The target is a VOC domain-containing protein from Sphingomonadales, and the sequence used may be a single domain of it.

Target sequence: MIGTKLAGGMVQNGHLVEDLDEAMHHFSTTLGAGPFFVLPPRRFVELFHDGEPASESMIAEVAMGQLGPVQIELIVPAAGPSTYRRFLDHGGYGLHHFGYLTDDYDAVRADAIARGLRPATEGRSQATRVCYLEDPEHPDQPVLELIENCQTIADTFAMVAGAHAGWDGTDPVRYL

Starting minibinder, 73 residues: MPRKLTPKEKRKREVLELIAIFIRRNLAEFRAAIEELDNADDDDRERALDAAEIYLEQALYYIRLYRKHARER

This is the structural model for those sequences.
């Protein structure tokens, strides 16, 4: 069962936003998330959407900031086809995905597909492999993102979470 | 004796630390892509070289970004 194979549980909520600075301000001042680290433009080494090779990136802007035990990922989608664009077509911006770390990426991905989820967008980022699994029967619900666990992803999550621990709310945005 | 970092110094250290993580990752992936060449057929060779170029370009980008942040006051 997918849920029991996702050791460590849900680690990230991914939000699609229209204006990154406005969203970081809202999440930090209203909810106490942060500090947020704004990443420079990122490229996927390989990216597939609906089984076809896709452009080098589906993300125009992205920031990561912690809120308690969960990392908040704020995403401004790029223009090309992606799971983000399909979600926007259904209801606009909002909570797009739950991100799960797994040590058993291929097996969990295969199990999800066997249960009827669609690997809509997937690829290898600079950090690790990721797969967005959509439920075609519930297109308005958040998507499941599998994130392959590795030392780099663990270090990145720990750094963002560590910056949040004991943080006093000042300087909520850190541009890389 | 070491002193507590100011908020500005802590922010700078956190940014530099995250950039360094990305430098190390891209260099490791570059090395892995180069190692794939040892047994690559023609198609796998081109894919490995394309990946290696991307990783090396990104590593250089992050090295320059690190230097930029390290120099800011």
């Amino acid at each position: 069962m997918i849920g029991t194979k996702l050791a460590g549980g849900m680690v990230q909520n991914g939000h699609l936003v229209e204006d990154l600075d406005e969203a970081m301000h809202h999440f930090s001042t209203t909810l106490g998330a942060g500090p947020f680290f704004v990443l420079p433009p990122r490229r996927f080494v390989e990216l597939f959407h609906d089984g076809e090779p896709a452009s080098e990136s589906m993300i125009a802007e992205v920031a990561m900031g912690q809120l308690g035990p969960v990392q908040i990922e704020l995403i401004v989608p790029a223009a090309g086809p992606s799971t983000y664009r399909r979600f926007l077509d259904h209801g606009g911006y909002g909570l797009h995905h739950f991100g799960y770390l797994t040590d058993d990426y291929d097996a969990v991905r295969a199990d999800a597909i066997a249960r009827g989820l669609r690997p809509a967008t997937e690829g290898r980022s600079q950090a690790t492999r990721v797969c967005y699994l959509e439920d075609p029967e519930h297109p308005d619900q958040p998507v499941l993102e599998l994130i392959e666990n590795c030392q780099t992803i663990a270090d990145t999550f720990a750094m963002v979470a560590g910056a949040h621990a004991g943080w006093d709310g000042t300087d909520p945005v850190r541009y890389l | 004796m070491p002193r507590k970092l100011t908020p500005k110094e802590k922010r700078k250290r956190e940014v530099l630390e995250l950039i360094a993580i990305f430098i190390r990752r891209n260099l490791a992936e570059f090395r892995a892509a180069i190692e794939e060449l040892d047994n690559a057929d023609d198609d796998d060779r081109e894919r490995a070289l394309d990946a290696a170029e991307i990783y090396l370009e990104q590593a250089l980008y992050y090295i320059r970004l690190y230097r930029k942040h390290a120099r800011e006051r």

The site on the target combined a nonpolar surface (Phe37, Leu39, Pro40, Met159 and the terminal Leu176) with charged and polar residues such as Arg43, Gln126 and Arg174. The starting binder lay against it with two helices. All structures and binding effects described here were computed, and only experiments could confirm them. Each round edited the best design so far, called the template.

## Round 1: L65M

L65M, in binder helix 2, was disfavored by the calculation. Leu65 had rested against target Leu176. Methionine kept that contact and also reached target Pro40, while binder Ile54 lost touch with target Arg43. The longer, more flexible side chain may have cost more than its extra reach gained.

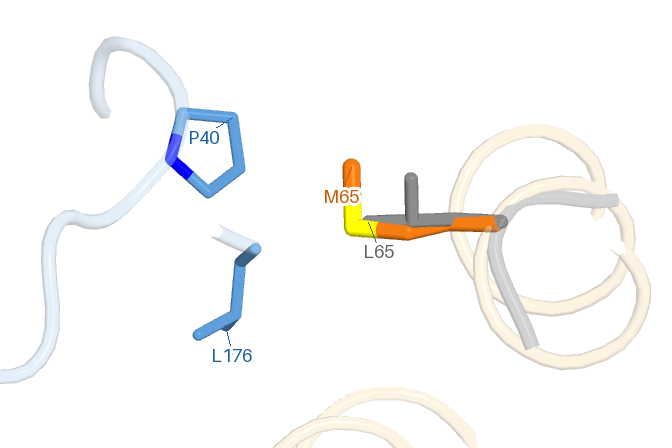
L65M with target Pro40 and Leu176, showing the old side chain in gray, the new one in orange and target residues in blue. The close-ups each come from a single predicted structure, whose polar contacts are dashed; the text goes by what most predictions agree on, which may be fewer bonds.

## Round 2: E17D, I21V, F22N, I54D

Together, E17D, I21V, F22N and I54D were expected to reduce affinity sharply. In helix 1, binder Glu17 and Ile21 had covered target Met159, and Phe22 had met target Leu39 and Leu176. Binder Ile54, in helix 2, had lain against target Arg43 and Val45. The variant could not be placed reliably. Shorter or more polar side chains probably removed nonpolar packing, though no single edit can be blamed.

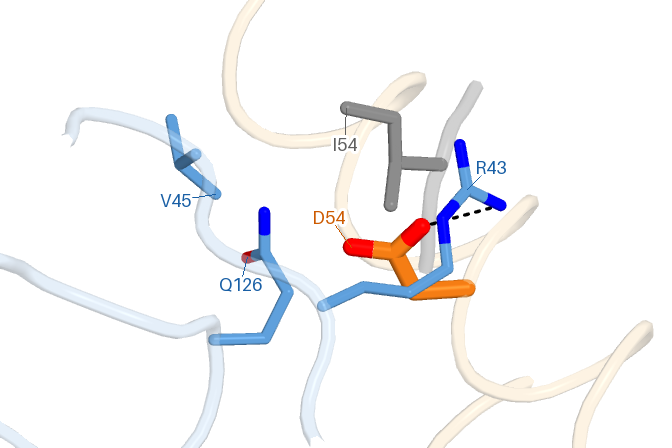
I54D beside target Arg43, Val45 and Gln126.

## Round 3: V15G, R25L, Q58N, Y61D

With V15G, R25L, Q58N and Y61D, the design was less likely to bind, by the model. Binder Gly15 only grazed target Leu176, where valine had packed, and binder Asp61 gave up the tyrosine's contact with target Pro40. Binder Leu25 lost a hydrogen bond to the backbone of target Ala127. New hydrogen bonds, including one from binder Asn58 to target Arg43, apparently did not compensate.

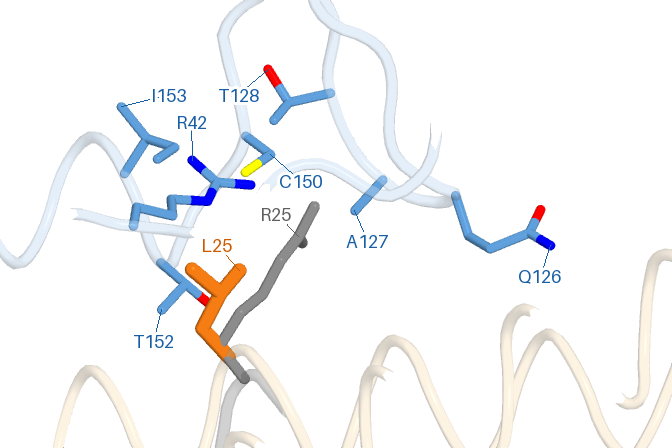
R25L among target residues including Arg42, Ala127 and Thr152.

## Round 4: I19Q, Y55M, Y61F, Y62R

The calculation strongly disfavored the combination of I19Q, Y55M, Y61F and Y62R. Binder Ile19 had contacted target Leu176, binder Tyr55 had met target Val45, and the other two tyrosines had leaned on target Pro40. No trustworthy pose emerged, so it is only an inference that glutamine and arginine suited these nonpolar partners poorly.

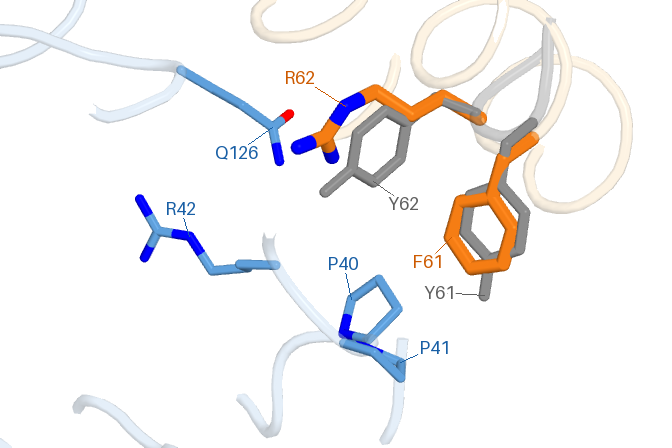
Y61F and Y62R laid onto the template's pose, with target Pro40, Pro41, Arg42 and Gln126.

## Round 5: N26D

N26D, in helix 1, was expected to enhance affinity greatly. Binder Asn26 had only brushed target Gln126, whereas the similarly sized but negative aspartate formed a salt bridge with target Arg42. Binder Glu29 also gained hydrogen bonds to target Ser125 and the backbone of Gln126 and Ala127, although binder Glu57 lost its salt bridge to target Arg43. An added acid plausibly suited this arginine-bearing stretch of the target. The variant became the template.

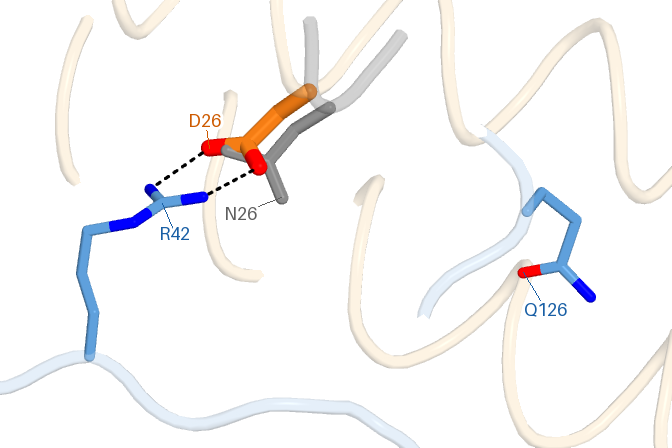
N26D with target Arg42 and Gln126.

## Round 6: E14P, E17K, F22S, I54L

E14P, E17K, F22S and I54L made binding much less likely, by the model. Binder Glu14 had paired with target Arg174 and lain across target Phe37, Met159 and Ala163. Proline kept only the Phe37 contact and may also have strained the helix. Binder Ser22 lost the aromatic ring's packing on target Leu39, Thr156 and Leu176. Binder Lys17 still touched target Met159, while binder Leu54 traded target Val45 for Arg43.

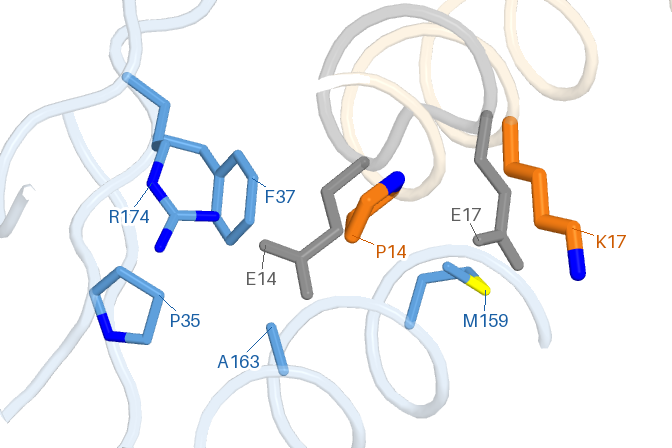
E14P and E17K near target Phe37, Met159, Ala163 and Arg174.

## Round 7: R25V

R25V was expected to reduce affinity. Binder Arg25 had touched target Thr152 while sitting near the like charge of target Arg42. Valine kept the contact and removed the repulsion, so the contacts do not explain the result. One possibility is that a beta-branched residue fitted poorly into this part of helix 1.

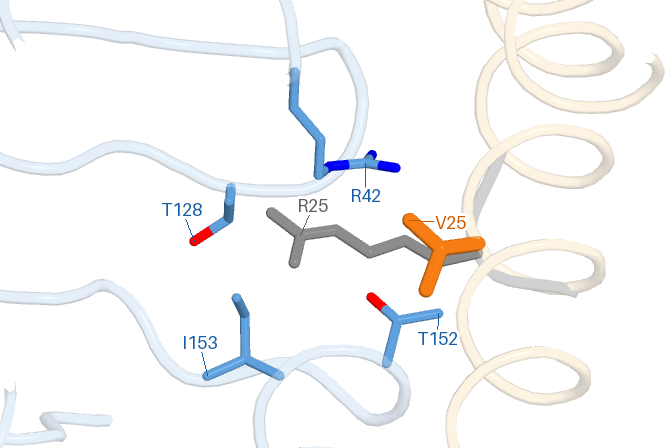
R25V with target Arg42, Thr128, Thr152 and Ile153.

## Round 8: I19L

The calculation was indifferent to I19L, and the template was kept. Isoleucine and leucine at this helix 1 position both contacted target Leu176, suggesting that either hydrophobic shape could serve.

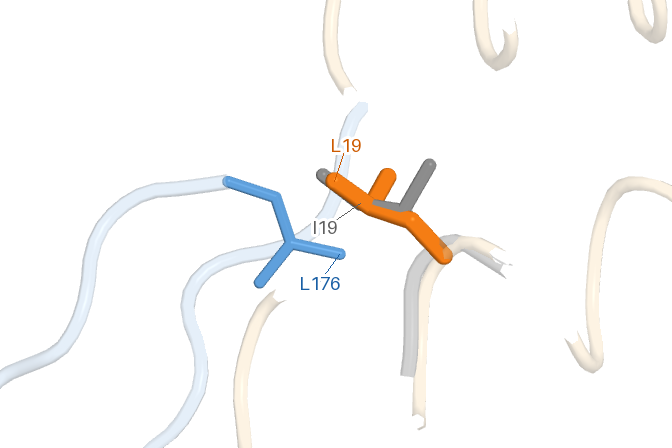
I19L next to target Leu176.

## Round 9: R25G

R25G left predicted affinity about the same and was not adopted. Glycine removed the positive charge near target Arg42 but scarcely reached target Thr152. Binder Glu57 regained its salt bridge with target Arg43, while binder Glu29 lost its hydrogen bonds, so gains and losses may have cancelled. The arginine itself appeared dispensable.

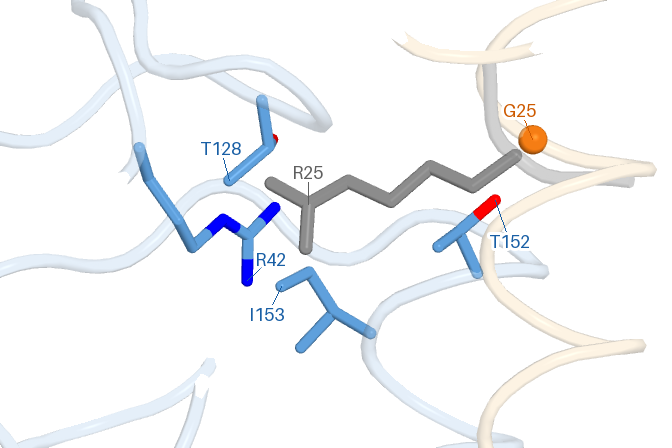
R25G near target Arg42, Thr128, Thr152 and Ile153.

## Round 10: Q58E

With Q58E, the design was about as likely to bind as before, by the model. Binder Gln58 had only skimmed target Arg42 and Arg43, and glutamate likewise made little contact with Arg43, forming no salt bridge. The template did not change.

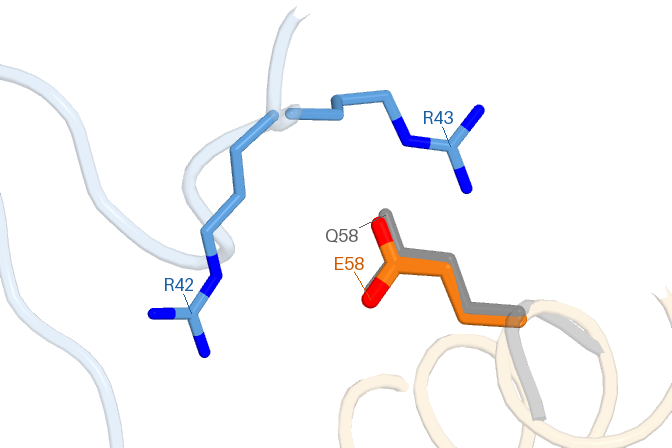
Q58E beside target Arg42 and Arg43.

## Round 11: R25G, Q58E, Y61E, E72K

The set R25G, Q58E, Y61E and E72K was favored by the calculation. Binder Glu61 exchanged the tyrosine's packing on target Pro40 for a salt bridge with target Arg43. Binder Glu58 settled against the same arginine, and binder Glu57 paired with it again. In helix 1, Gly25 made only glancing contacts, Asp26 rested on target Gln126, and Glu29 lost its hydrogen bonds. Lys72, in a binder loop, had no lasting target contact, like the glutamate before it.

The acidic cluster around target Arg43 is a plausible explanation. R25G and Q58E had each been neutral alone, but Y61E and E72K were never isolated, so the credit belongs to the set. All four edits entered the template.

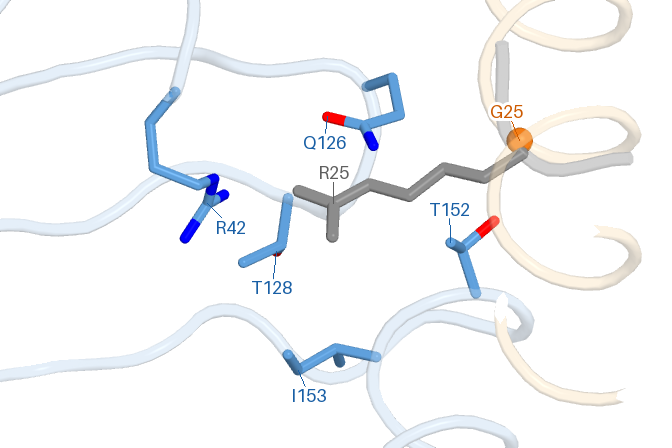
R25G with nearby target residues including Arg42, Gln126 and Thr152.

## Round 12: I19L

On the new template, I19L was again expected to leave affinity essentially unchanged. Leucine preserved the contact with target Leu176. Gains elsewhere, such as binder Phe22 reaching target Pro40, came with binder Leu65 leaving target Leu176. The edit was not carried forward.

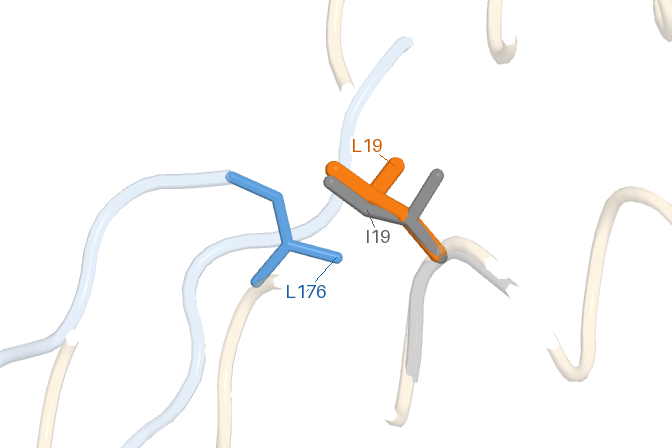
I19L alongside target Leu176.

## Round 13: R11Y, G25L, E58S, L65F

R11Y, G25L, E58S and L65F were heavily disfavored by the calculation. Binder Tyr11 replaced a salt bridge to target Asp171 with a hydrogen bond to target Thr170, and binder Ser58 hardly reached target Arg43. The bulkier Leu25 and Phe65 added contacts, but binder Leu18 and Phe22 both came away from target Leu176. The added bulk may have disturbed the seating of helix 1.

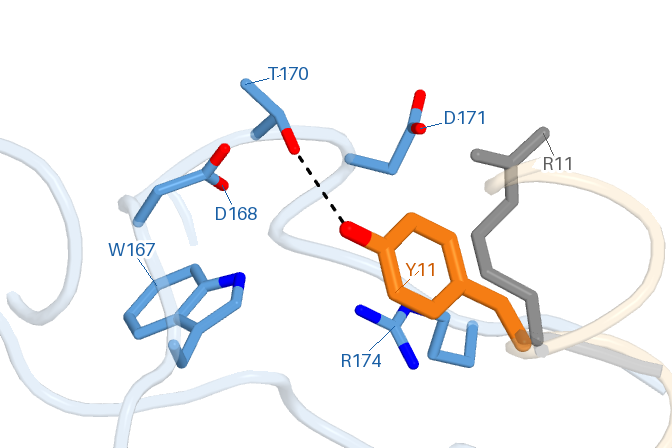
R11Y among target residues including Thr170, Asp171 and Arg174.

## Round 14: D26S

A large drop in affinity was expected from D26S. In this template binder Asp26 lay against target Gln126, whereas serine found no stable partner. Helix 2 loosened too: Glu57 and Glu58 lost their hold on target Arg43, and Ile54 left target Val45. Restored hydrogen bonds from binder Glu29 did not offset this. Since aspartate outperformed both asparagine and serine, its charge probably mattered even without a persistent salt bridge to target Arg42.

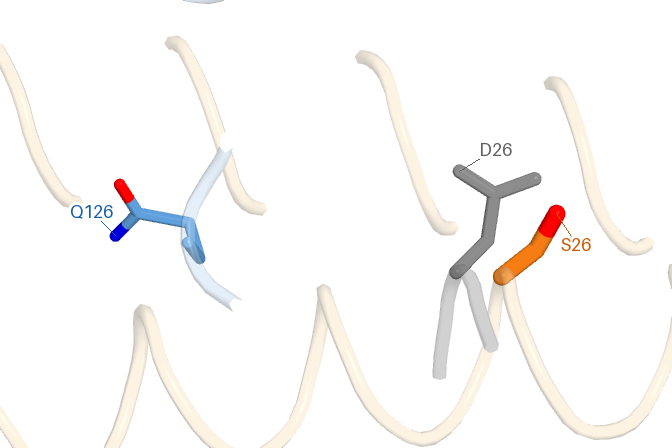
D26S next to target Gln126.

## Round 15: K10R

K10R was neither favored nor disfavored by the calculation, and was not kept. Neither side chain at this helix 1 position engaged the target consistently, and the positive charge was conserved.

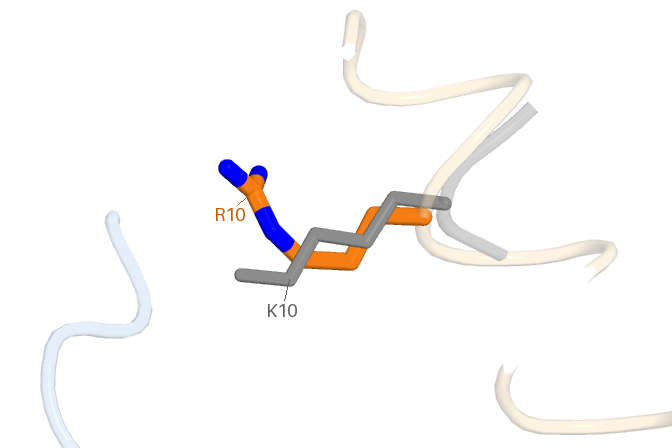
K10R, with no target residue close enough to be drawn.

## Round 16: L18Q, E29K, I54L, E58L

By the model, L18Q, E29K, I54L and E58L left the design far less likely to bind. Binder Leu18 had nestled among target Phe37, Met159 and Leu176. The variant adopted a different pose, with binder Gln18 just grazing target Pro41, binder Lys29 pairing with target Glu56, and both new leucines meeting target Ala79 instead of Arg43. Losing a central hydrophobic residue along with two acids may have undone the original arrangement.

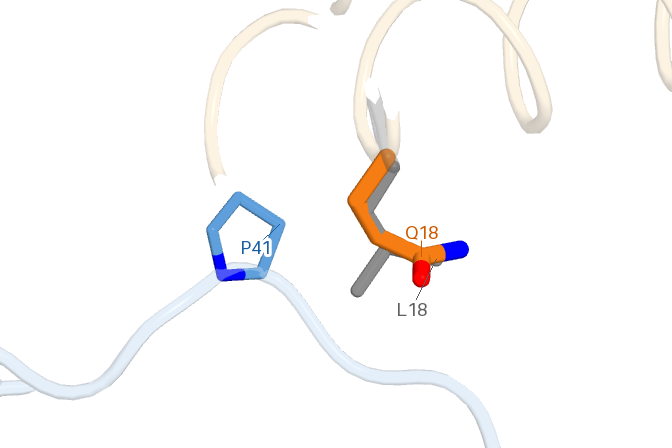
L18Q with target Pro41, the old binder laid onto the new pose.

## Round 17: L18A, E29D, E57T, E58K

L18A, E29D, E57T and E58K were expected to reduce affinity severely. Binder Ala18 and Asp29 kept their predecessors' partners despite being smaller. Binder Thr57 and Lys58, however, both lost contact with target Arg43. Removing two acids and placing a positive charge near that arginine probably hurt, although thinner packing from alanine could also have contributed.

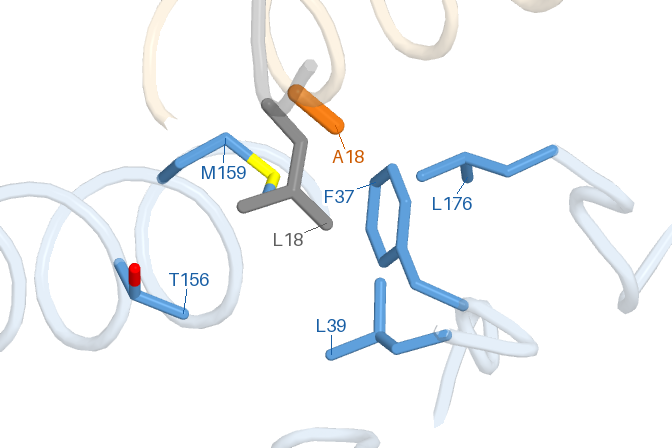
L18A with target Phe37, Leu39, Thr156, Met159 and Leu176.

## Round 18: R11S

R11S made no appreciable difference to predicted binding and was not adopted. Binder Arg11 had formed a salt bridge with target Asp171 while lying close to the positive target Arg174. Serine hydrogen-bonded to both, perhaps an even trade for giving up an attraction and a repulsion together.

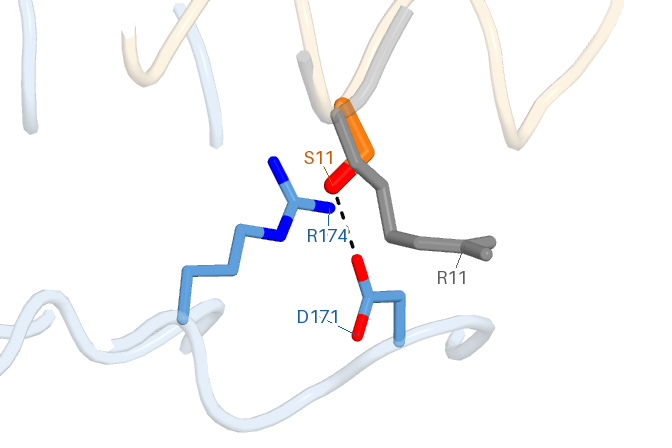
R11S with target Asp171 and Arg174.

## The resulting design

The best design was the template from round 11, carrying R25G, N26D, Q58E, Y61E and E72K. The calculation strongly favored it over the start, and its interface was predicted with confidence.

Final sequence: MPRKLTPKEKRKREVLELIAIFIRGDLAEFRAAIEELDNADDDDRERALDAAEIYLEEALEYIRLYRKHARKR

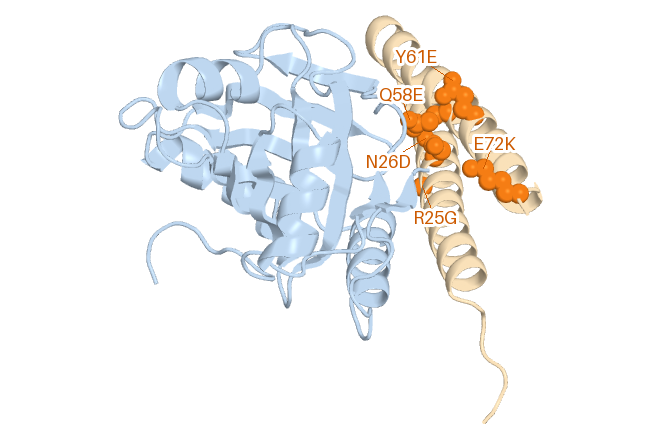
The final complex, with the target in pale blue, the binder in pale orange and side chains that differ from the start as orange spheres.

## What this target wants

The predictions favored a binder whose helix 1 laid hydrophobic side chains (Val15, Leu18, Ile19, Ile21 and Phe22) over target Phe37, Leu39, Met159 and Leu176, with binder Glu14 pairing with target Arg174. Helix 2 extended the packing through Ile54 and Tyr55 on target Val45, Tyr62 on target Pro40, and Leu65 and His69 on target Leu176. Most of these positions were edited only in groups, so their individual weights remain uncertain.

The calculations also favored acids facing the target's Arg42, Arg43 and Gln126 region. Aspartate at binder position 26 had the clearest support, and glutamates at 57, 58 and 61 gathered around target Arg43 in the best design. The binder tolerated Arg10, Ser11, Leu19 and Gly25. The predictions argued against valine at binder position 25, methionine at 65 and loss of the acid at 26, and against combinations that made the hydrophobic face polar, put proline in helix 1 or stripped negative charge from around target Arg43.